# Designing a minibinder against Streptococcus RecO

The target is the DNA repair protein RecO from Streptococcus.

Target sequence: MLKSITSKGLVLYNRNFRENDKLVKIFTEQAGKRMFFVKHARNSKLNPVIQPLVMADFLMKINDDGLSYIDDYQEIRTFQHINHDLFTMAYATYVVALADASIQDNEIDSALFVFCKKH

Starting binder sequence: MRRRGRRRLKLILVMAEIGLEMADEASTEEQDREVRRLFRLLEDVLRTGSDEAFDRLMDFLRRNHPEYYERLERVMRES

Backbone model:
Amino acid sequence: MLKSITSKGLVLYNRNFRENDKLVKIFTEQAGKRMFFVKHARNSKLNPVIQPLVMADFLMKINDDGLSYIDDYQEIRTFQHINHDLFTMAYATYVVALADASIQDNEIDSALFVFCKKH
Amino acid sequence: MRRRGRRRLKLILVMAEIGLEMADEASTEEQDREVRRLFRLLEDVLRTGSDEAFDRLMDFLRRNHPEYYERLERVMRES
Repeated sequence: MLKSITSKGLVLYNRNFRENDKLVKIFTEQAGKRMFFVKHARNSKLNPVIQPLVMADFLMKINDDGLSYIDDYQEIRTFQHINHDLFTMAYATYVVALADASIQDNEIDSALFVFCKKH
Repeated sequence: MRRRGRRRLKLILVMAEIGLEMADEASTEEQDREVRRLFRLLEDVLRTGSDEAFDRLMDFLRRNHPEYYERLERVMRES
């Protein structure tokens, strides 16, 4: 069953799915870590908000049994002026937070940790 | 999702937001050092979950960044 909620969230990463779509992992205040499907991502109004390390208030439909969906967003925050050293430190702090939080929520993402180390 | 887990998620998001905001605004060497100090405090809280680590973070914020201190304090007061 899909539940409509509004929640602050932080985009962790996205990846291509099929030819024109993306899967987007978001750490949400209200629903924990969730994977979202974004159809036709390059041409979607959602494109600005599905970039890594963007924060926003998301209007979403949560699916406990599969992929969830983003309907809209507001109050987007991008952190465009972080230099590389401080960006790496903020990212490392966030990765540690994900590892700790995932013990209590619905997934630990080992692939995210490997991805973060390489980038 | 459990209510205890939801308050923890709120704290983690606010801590991440504070770290990113302070890092994004830093422009001097002194500010860079202060950001690094903050990140070490955040990491200690997140790795250990200990009250002592959280108290050190809150003391740092109370002295140096009272608006950030108030944001975390508000989350702590929510029940």

All structures here, and all verdicts on whether a mutation helps, harms or preserves binding, are computed rather than measured.

## Design 1: p.Glu17Asp

Q: What happens when p.Glu17Asp shortens an acidic side chain in the binder's first helix?

A: Predicted affinity decreases sharply. In the starting binder, which is the first parent, Glu17 forms a salt bridge with target Lys8 and rests against target Met55. With Asp17, the binder cannot be placed reliably. Aspartate keeps the charge but is one methylene shorter, so reach probably matters here. The parent stays.

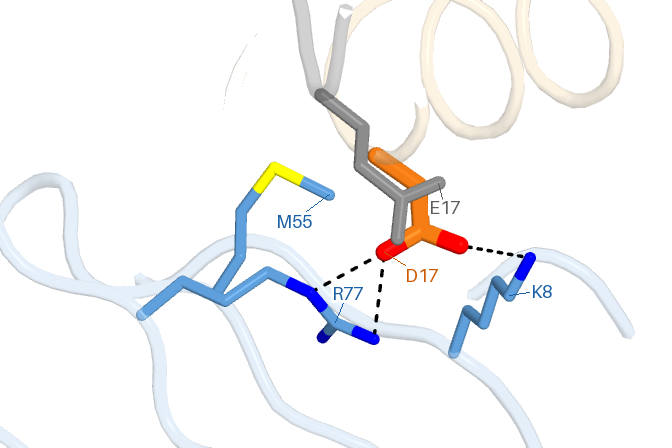
The p.Glu17Asp site, with the old side chain in gray, the new one in orange, and target Lys8, Met55 and Arg77 in blue. Throughout, dashed lines are the polar contacts of just the one model drawn; the description keeps to bonds found in a majority of the models.

## Design 2: p.Glu17Met and p.Leu20Ile

Q: How does the binder fare with p.Glu17Met and p.Leu20Ile, both in helix 1?

A: It is predicted to bind worse, and no dependable pose emerges. Methionine cannot reproduce the salt bridge to target Lys8. Isoleucine branches closer to the backbone than leucine and may fit less well against target Phe79. Either mutation could be responsible, and neither is kept.

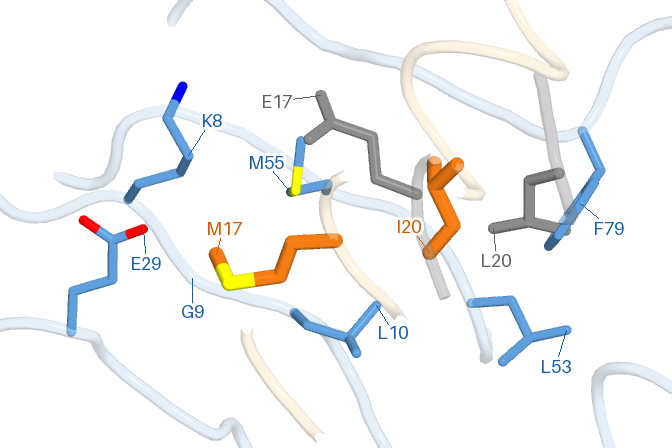
Mutations p.Glu17Met and p.Leu20Ile near target Lys8, Leu53, Met55 and Phe79.

## Design 3: p.Ile12Leu

Q: What does p.Ile12Leu, an exchange of isomers in helix 1, do?

A: It is expected to reduce affinity. The parent's Ile12 lies against target Phe27, whereas the leucine design has no trustworthy docked structure. Size and hydrophobicity hardly change, which suggests that side-chain shape matters beside this aromatic ring. Ile12 remains.

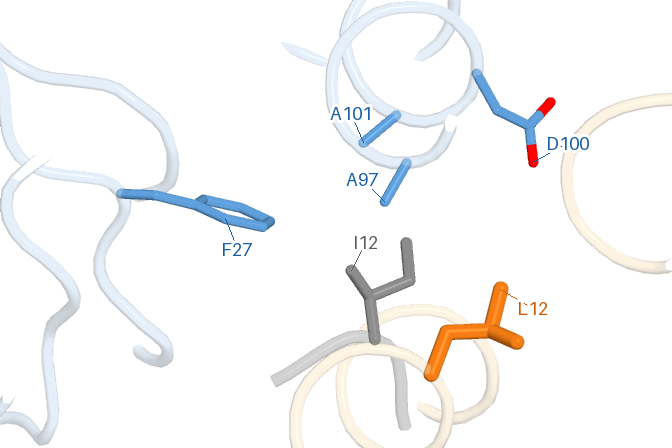
The p.Ile12Leu design laid onto the parent's pose, with target Phe27, Ala97, Asp100 and Ala101.

## Design 4: p.Glu21Gln

Q: What follows when p.Glu21Gln removes a negative charge from helix 1?

A: The mutation is predicted to be tolerated, with affinity about unchanged. Binder Glu21 touches target Arg77 and forms a salt bridge with it, while Gln21 offers a hydrogen bond instead. The pose shifts, bringing binder Ile12 against target Ile103 and binder Glu17 against Arg77, and the backbone of binder Ala26 hydrogen-bonds to target His84. These gains may offset the lost charge pair. With no clear advantage, the parent is retained.

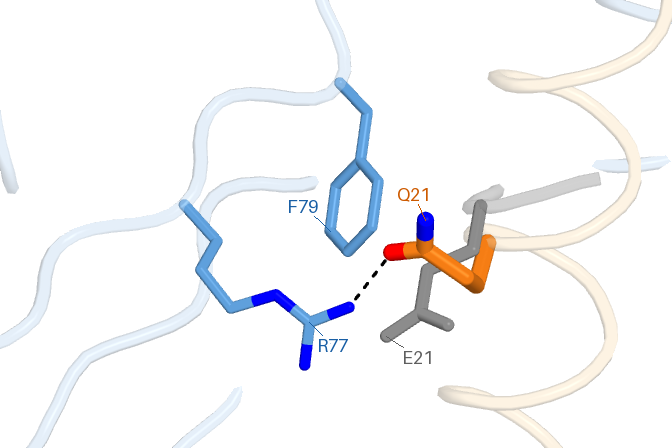
Mutation p.Glu21Gln beside target Arg77 and Phe79.

## Design 5: p.Glu17Tyr and p.Leu20Glu

Q: How does helix 1 respond to p.Glu17Tyr together with p.Leu20Glu?

A: The pair is predicted to weaken binding, and the binder's position becomes uncertain. Tyrosine lacks the charge that pairs with target Lys8, and glutamate puts a carboxylate where leucine meets target Phe79. Both are plausible costs, but this design cannot separate them. It is set aside.

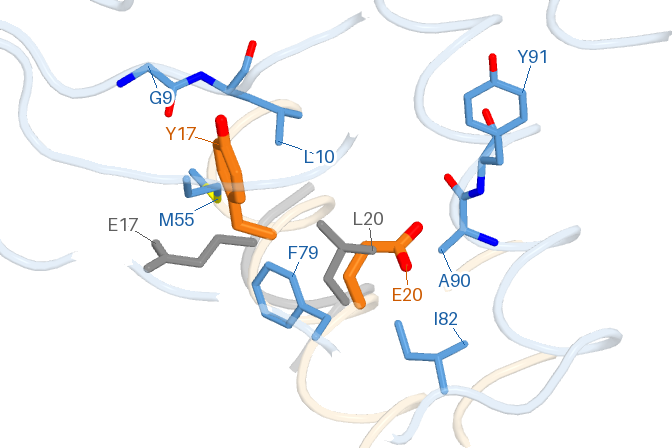
Mutations p.Glu17Tyr and p.Leu20Glu overlaid on the parent's pose, near target Leu10, Met55, Phe79 and Ile82.

## Design 6: p.Ile12Leu and p.Asp24Tyr

Q: What if p.Ile12Leu is combined with p.Asp24Tyr, near the end of helix 1?

A: Predicted affinity falls steeply, and no convincing complex is found. The parent's Asp24 nestles against target Phe79, His81 and Ile82, hydrogen-bonding to the backbone of the last two. A bulky tyrosine is unlikely to preserve that geometry. The drop exceeds that for p.Ile12Leu alone, suggesting that Tyr24 adds a penalty. Both mutations are dropped.

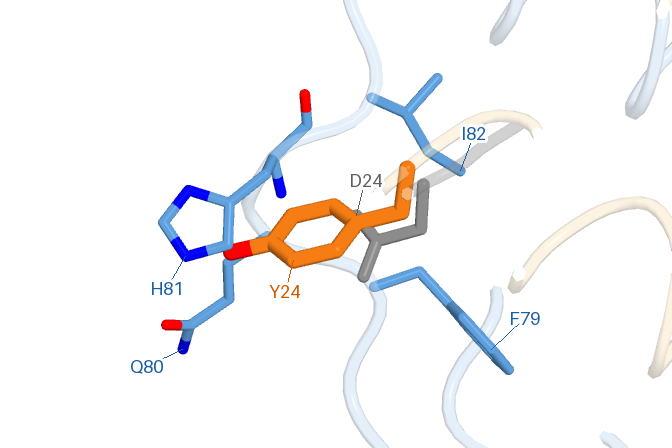
Mutation p.Asp24Tyr laid onto the parent's pose, with target Phe79, Gln80, His81 and Ile82.

## Design 7: p.Asp24Arg and p.Arg47Phe

Q: What comes of p.Asp24Arg in helix 1 with p.Arg47Phe in helix 2?

A: This design is predicted to bind worse, and its pose is unresolved. Arginine cannot accept hydrogen bonds from the target backbone as Asp24 can, which may loosen the hold on the loop around target His81. However, binder Arg47, which touches target Val96, is replaced too, so the cause is ambiguous. The parent is unchanged.

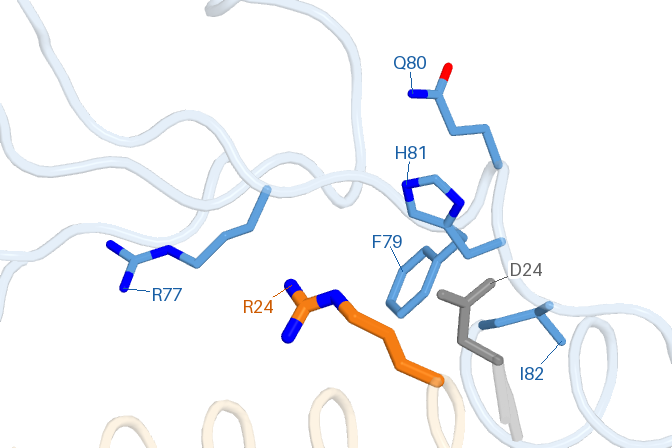
Mutation p.Asp24Arg with target Arg77, Phe79, Gln80, His81 and Ile82.

## Design 8: p.Leu42Gly and p.Leu46Phe

Q: What happens when p.Leu42Gly and p.Leu46Phe redistribute bulk along helix 2?

A: Predicted affinity increases greatly. In the parent, Leu42 touches target Thr93 and Leu46 touches target Ala97. Gly42 makes no lasting contact, but Phe46 spreads across target Thr93, Tyr94, Ala97 and Leu98. The binder repositions, and its Arg6, Leu9 and Ile12 gain contacts with target Gln30, Glu29 and Leu98, respectively.

Removing one side chain while enlarging another a turn away may let both helices settle better on the target, although neither mutation can be credited alone. This design becomes the parent.

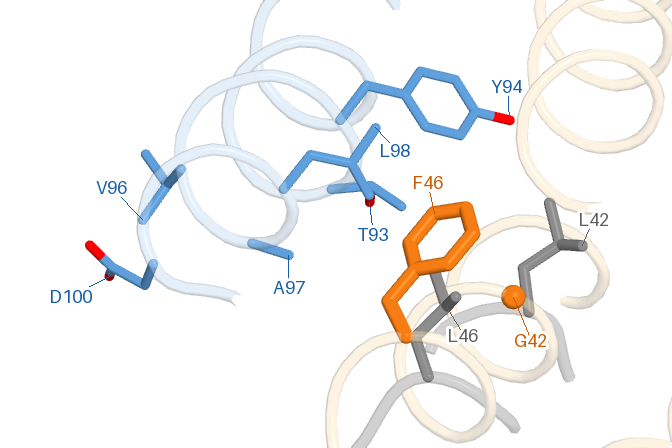
Mutations p.Leu42Gly and p.Leu46Phe facing target Thr93, Tyr94, Ala97 and Leu98.

## Design 9: p.Ala26Arg

Q: What is the effect of p.Ala26Arg, in the loop between the binder's first two helices?

A: It is predicted to be highly damaging. Ala26 only grazes target Leu86, and Arg26 merely brushes target Asp85 and Phe87. Meanwhile the pose changes: binder Arg6 leaves target Gln30, and binder Leu13 leaves target Gly9 and Leu10. Accommodating the long, charged side chain seems to disturb distant packing. Ala26 is kept.

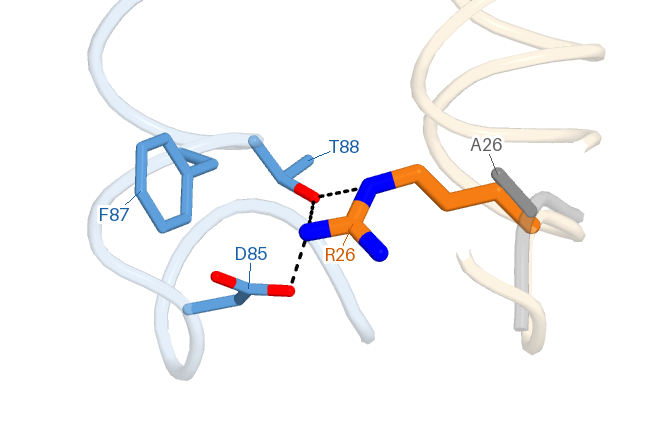
Mutation p.Ala26Arg, with the parent laid onto the new pose, near target Asp85, Phe87 and Thr88.

## Design 10: p.Leu9Asn

Q: How does p.Leu9Asn, which puts a polar residue early in helix 1, affect binding?

A: It is expected to enhance affinity. Asn9 keeps the leucine's contacts with target Phe27 and Glu29 and adds a hydrogen bond to the Glu29 backbone. Binder Glu43 also comes to rest on target Thr93. The amide probably suits this site because the target loop presents a polar backbone group that leucine cannot satisfy. The mutation joins the parent.

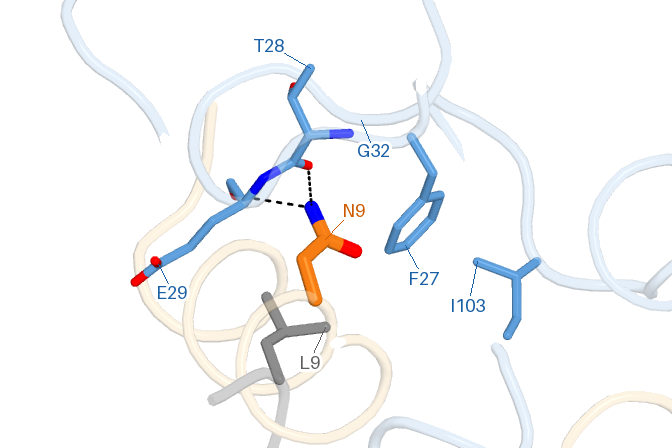
Mutation p.Leu9Asn beside target Phe27, Thr28 and Glu29.

## Design 11: p.Arg2Met and p.Phe39Lys

Q: What results from p.Arg2Met near the N-terminus and p.Phe39Lys in helix 2?

A: Binding is predicted to weaken severely. Binder position 2 has no steady partner in either form. Phe39 covers target Met89, Ala90, Thr93 and Tyr94, whereas Lys39 scarcely reaches Tyr94. As the binder moves, its Ile12 gains target Ala99, but its Leu13 loses target Gly9, Leu10 and Met55. A charge on this largely nonpolar patch is the likelier cause, though it is not tested alone. Neither mutation is carried forward.

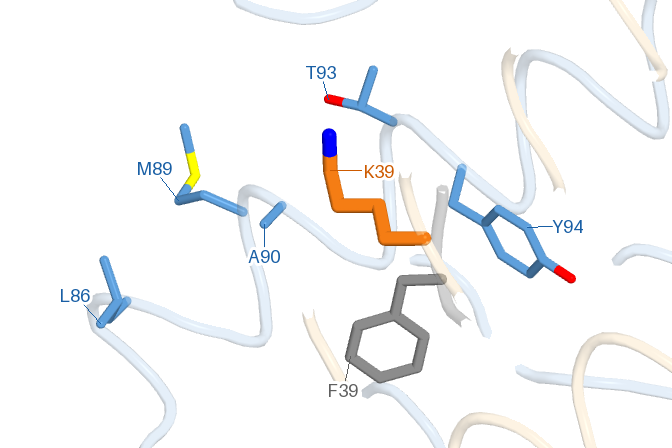
Mutation p.Phe39Lys with target Leu86, Met89, Ala90, Thr93 and Tyr94.

## Design 12: p.Val35Ala and p.Phe39Ile

Q: What if p.Val35Ala and p.Phe39Ile shrink two nonpolar side chains in helix 2?

A: The combination is predicted to be advantageous. Ile39 still covers target Met89, Ala90, Thr93 and Tyr94, so these contacts do not require a ring. Packing around target Leu86 rearranges: Ala35 touches it more lightly than valine does, binder Asp32 lets go, and binder Ala23 makes contact. The smaller residues may allow a snugger fit, but their separate contributions are unknown. Both enter the parent.

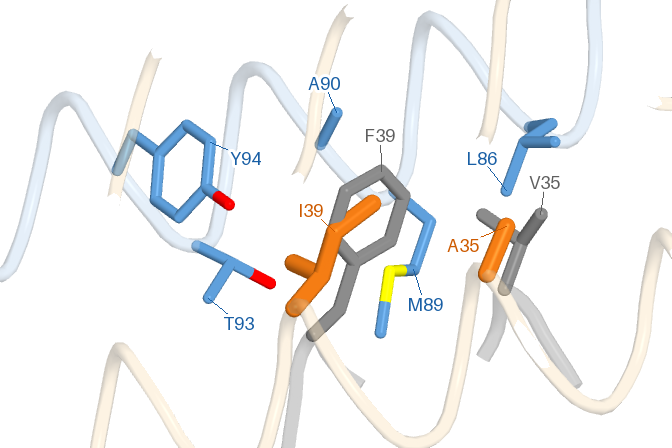
Mutations p.Val35Ala and p.Phe39Ile opposite target Leu86, Met89, Ala90, Thr93 and Tyr94.

## Design 13: p.Arg6Glu and p.Asp24Ser

Q: How do p.Arg6Glu and p.Asp24Ser, at opposite ends of helix 1, perform?

A: Together they are expected to reduce affinity. Binder position 6 still touches target Gln30 despite its reversed charge. Ser24 stays against target Phe79 and Ile82 but loses the His81 contact and the parent's hydrogen bonds to the backbone of Gln80, His81 and Ile82. Binder Glu17 and Glu21 gain contact with Phe79, while binder Met1 leaves target Ala31. The missing hydrogen bonds offer the simplest explanation, although Glu6 may contribute. The parent stands.

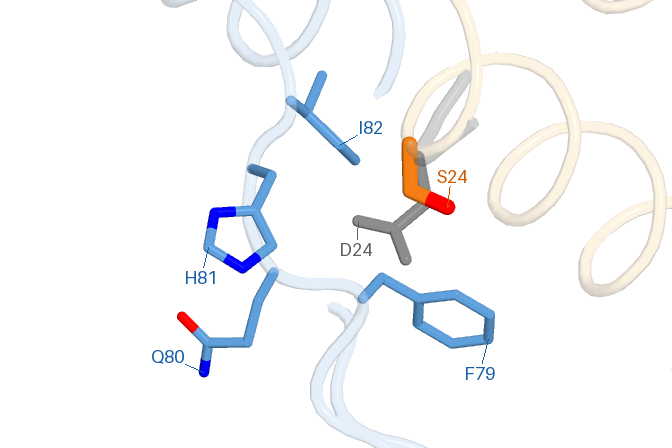
Mutation p.Asp24Ser next to target Phe79, Gln80, His81 and Ile82.

## Design 14: p.Leu20Lys

Q: What does p.Leu20Lys do in helix 1?

A: Predicted affinity decreases markedly. In the current parent, Leu20 sits among target Leu53, Phe79 and Tyr94, and with lysine there is no credible binding pose. Burying a charged amine among these hydrophobic side chains is probably too costly. Leu20 stays.

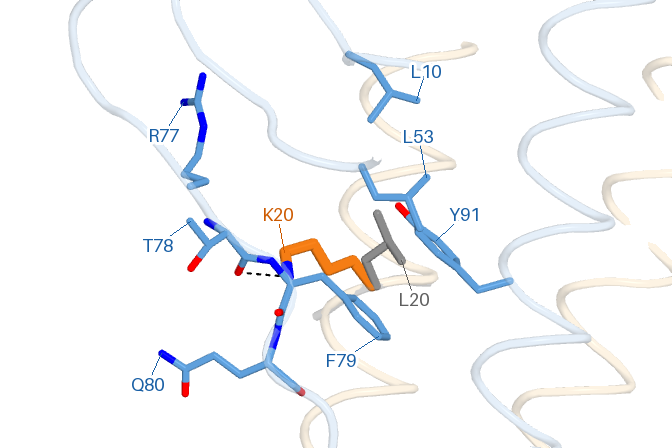
Mutation p.Leu20Lys near target Leu10, Leu53, Phe79 and Tyr91.

## Design 15: p.Lys10Tyr

Q: What happens when p.Lys10Tyr adds an aromatic ring to helix 1?

A: The design is predicted to bind worse. Tyr10 keeps the lysine's contact with target Glu29 and also reaches target Lys8. Binder Ala35 closes on target Leu86, but binder Leu20 loses target Leu53. That loss, or removing a positive charge near Glu29, might outweigh the gains, though the contacts give no firm explanation. The mutation is not adopted.

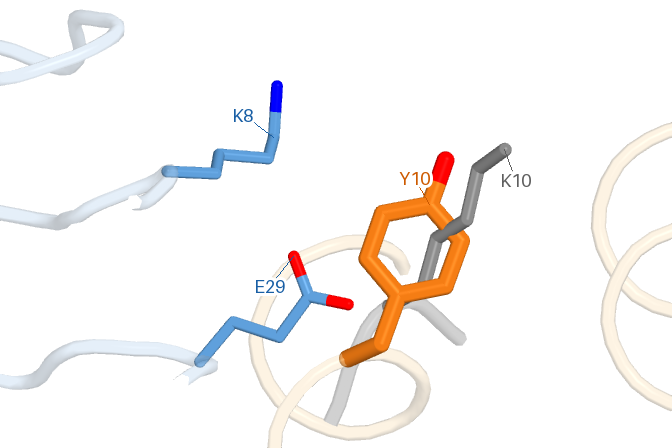
Mutation p.Lys10Tyr with target Lys8 and Glu29.

## Design 16: p.Met1Tyr and p.Leu20Tyr

Q: How does the binder respond to p.Met1Tyr at its N-terminus and p.Leu20Tyr in helix 1?

A: The pair is expected to reduce affinity substantially. Tyr1 gives up the methionine's contact with target Ala31. Tyr20 retains target Phe79 but trades Leu53 and Tyr94 for Leu10, and in the altered pose binder Leu13 separates from target Gly9 and Leu10. Tyrosine may be too large for the leucine's niche, though the terminal mutation could share the blame. Both are discarded.

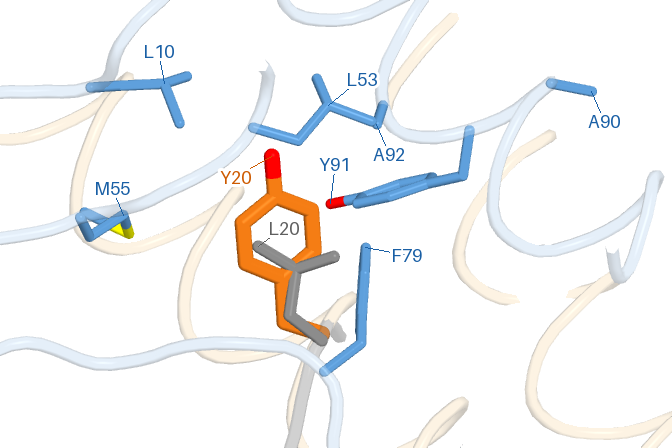
Mutation p.Leu20Tyr among target Leu10, Leu53, Met55 and Phe79.

## Design 17: p.Lys10Tyr and p.Phe46Leu

Q: What if p.Lys10Tyr is paired with p.Phe46Leu, which restores a starting residue in helix 2?

A: Predicted affinity stays about level with the parent's. Tyr10 again touches target Lys8 and Glu29, and binder Ala35 again meets target Leu86. Where Phe46 presses on target Tyr94, Ala97 and Leu98, Leu46 only skims Thr93, Tyr94, Leu98 and Ile108. Since p.Lys10Tyr alone is predicted to weaken binding, leucine appears to compensate, which its lighter contacts do not explain. Phe46 therefore seems dispensable in this setting. The parent is retained.

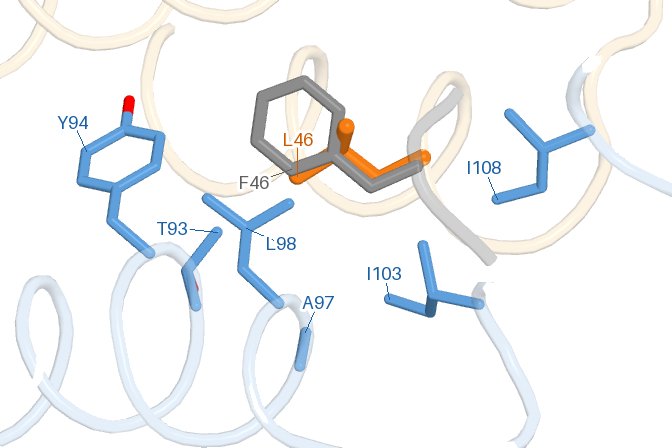
Mutation p.Phe46Leu near target Thr93, Tyr94, Ala97, Leu98 and Ile108.

## The resulting binder

Design 12 is the best overall and is predicted to bind far better than the starting binder, with a confidently modelled interface. It carries p.Leu9Asn, p.Val35Ala, p.Phe39Ile, p.Leu42Gly and p.Leu46Phe.

Final sequence: MRRRGRRRNKLILVMAEIGLEMADEASTEEQDREARRLIRLGEDVFRTGSDEAFDRLMDFLRRNHPEYYERLERVMRES

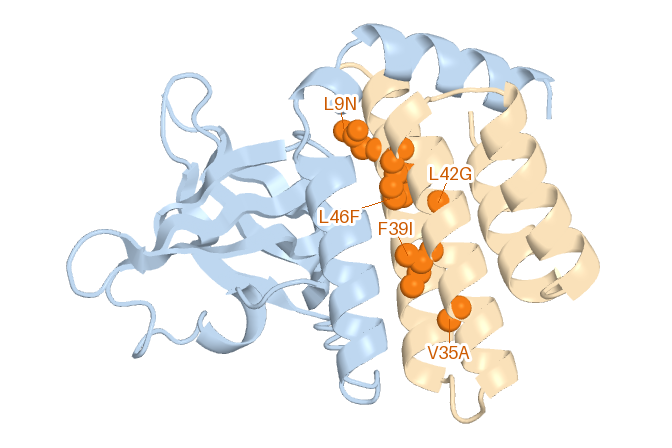
The whole final complex, with the target in pale blue, the binder in pale orange and the side chains that differ from the start as orange spheres.

## What RecO wants from a binder

Along binder helix 1, the predictions favor closely fitted aliphatic side chains: Ile12 on target Phe27 and Leu98, Leu13 across the strands bearing target Leu10, Phe27 and Met55, and Leu20 among target Leu53, Phe79 and Tyr94. Short polar residues flank this core, with Asn9 bonding to the backbone of target Glu29 and Asp24 to that of target Gln80 through Ile82. Glutamate is preferred at position 17, where it pairs with target Lys8 at first and Arg77 in the final model. Position 21 accepts either glutamate or glutamine in the starting binder.

On helix 2, the predictions favor nonpolar residues at positions 39 and 46, facing the target helix from Met89 to Leu98, each with a small neighbor a turn away. Ile39 with Ala35 and Phe46 with Gly42 are supported as pairs, and a ring at 46 is not clearly required.

The predictions argue against lysine at binder position 20, aspartate at 17, leucine at 12, arginine at 26 and tyrosine at 10 on its own. Less directly, from paired mutations, they also disfavor replacing Asp24, putting a charge at 39, or exchanging Leu20 for isoleucine, glutamate or tyrosine.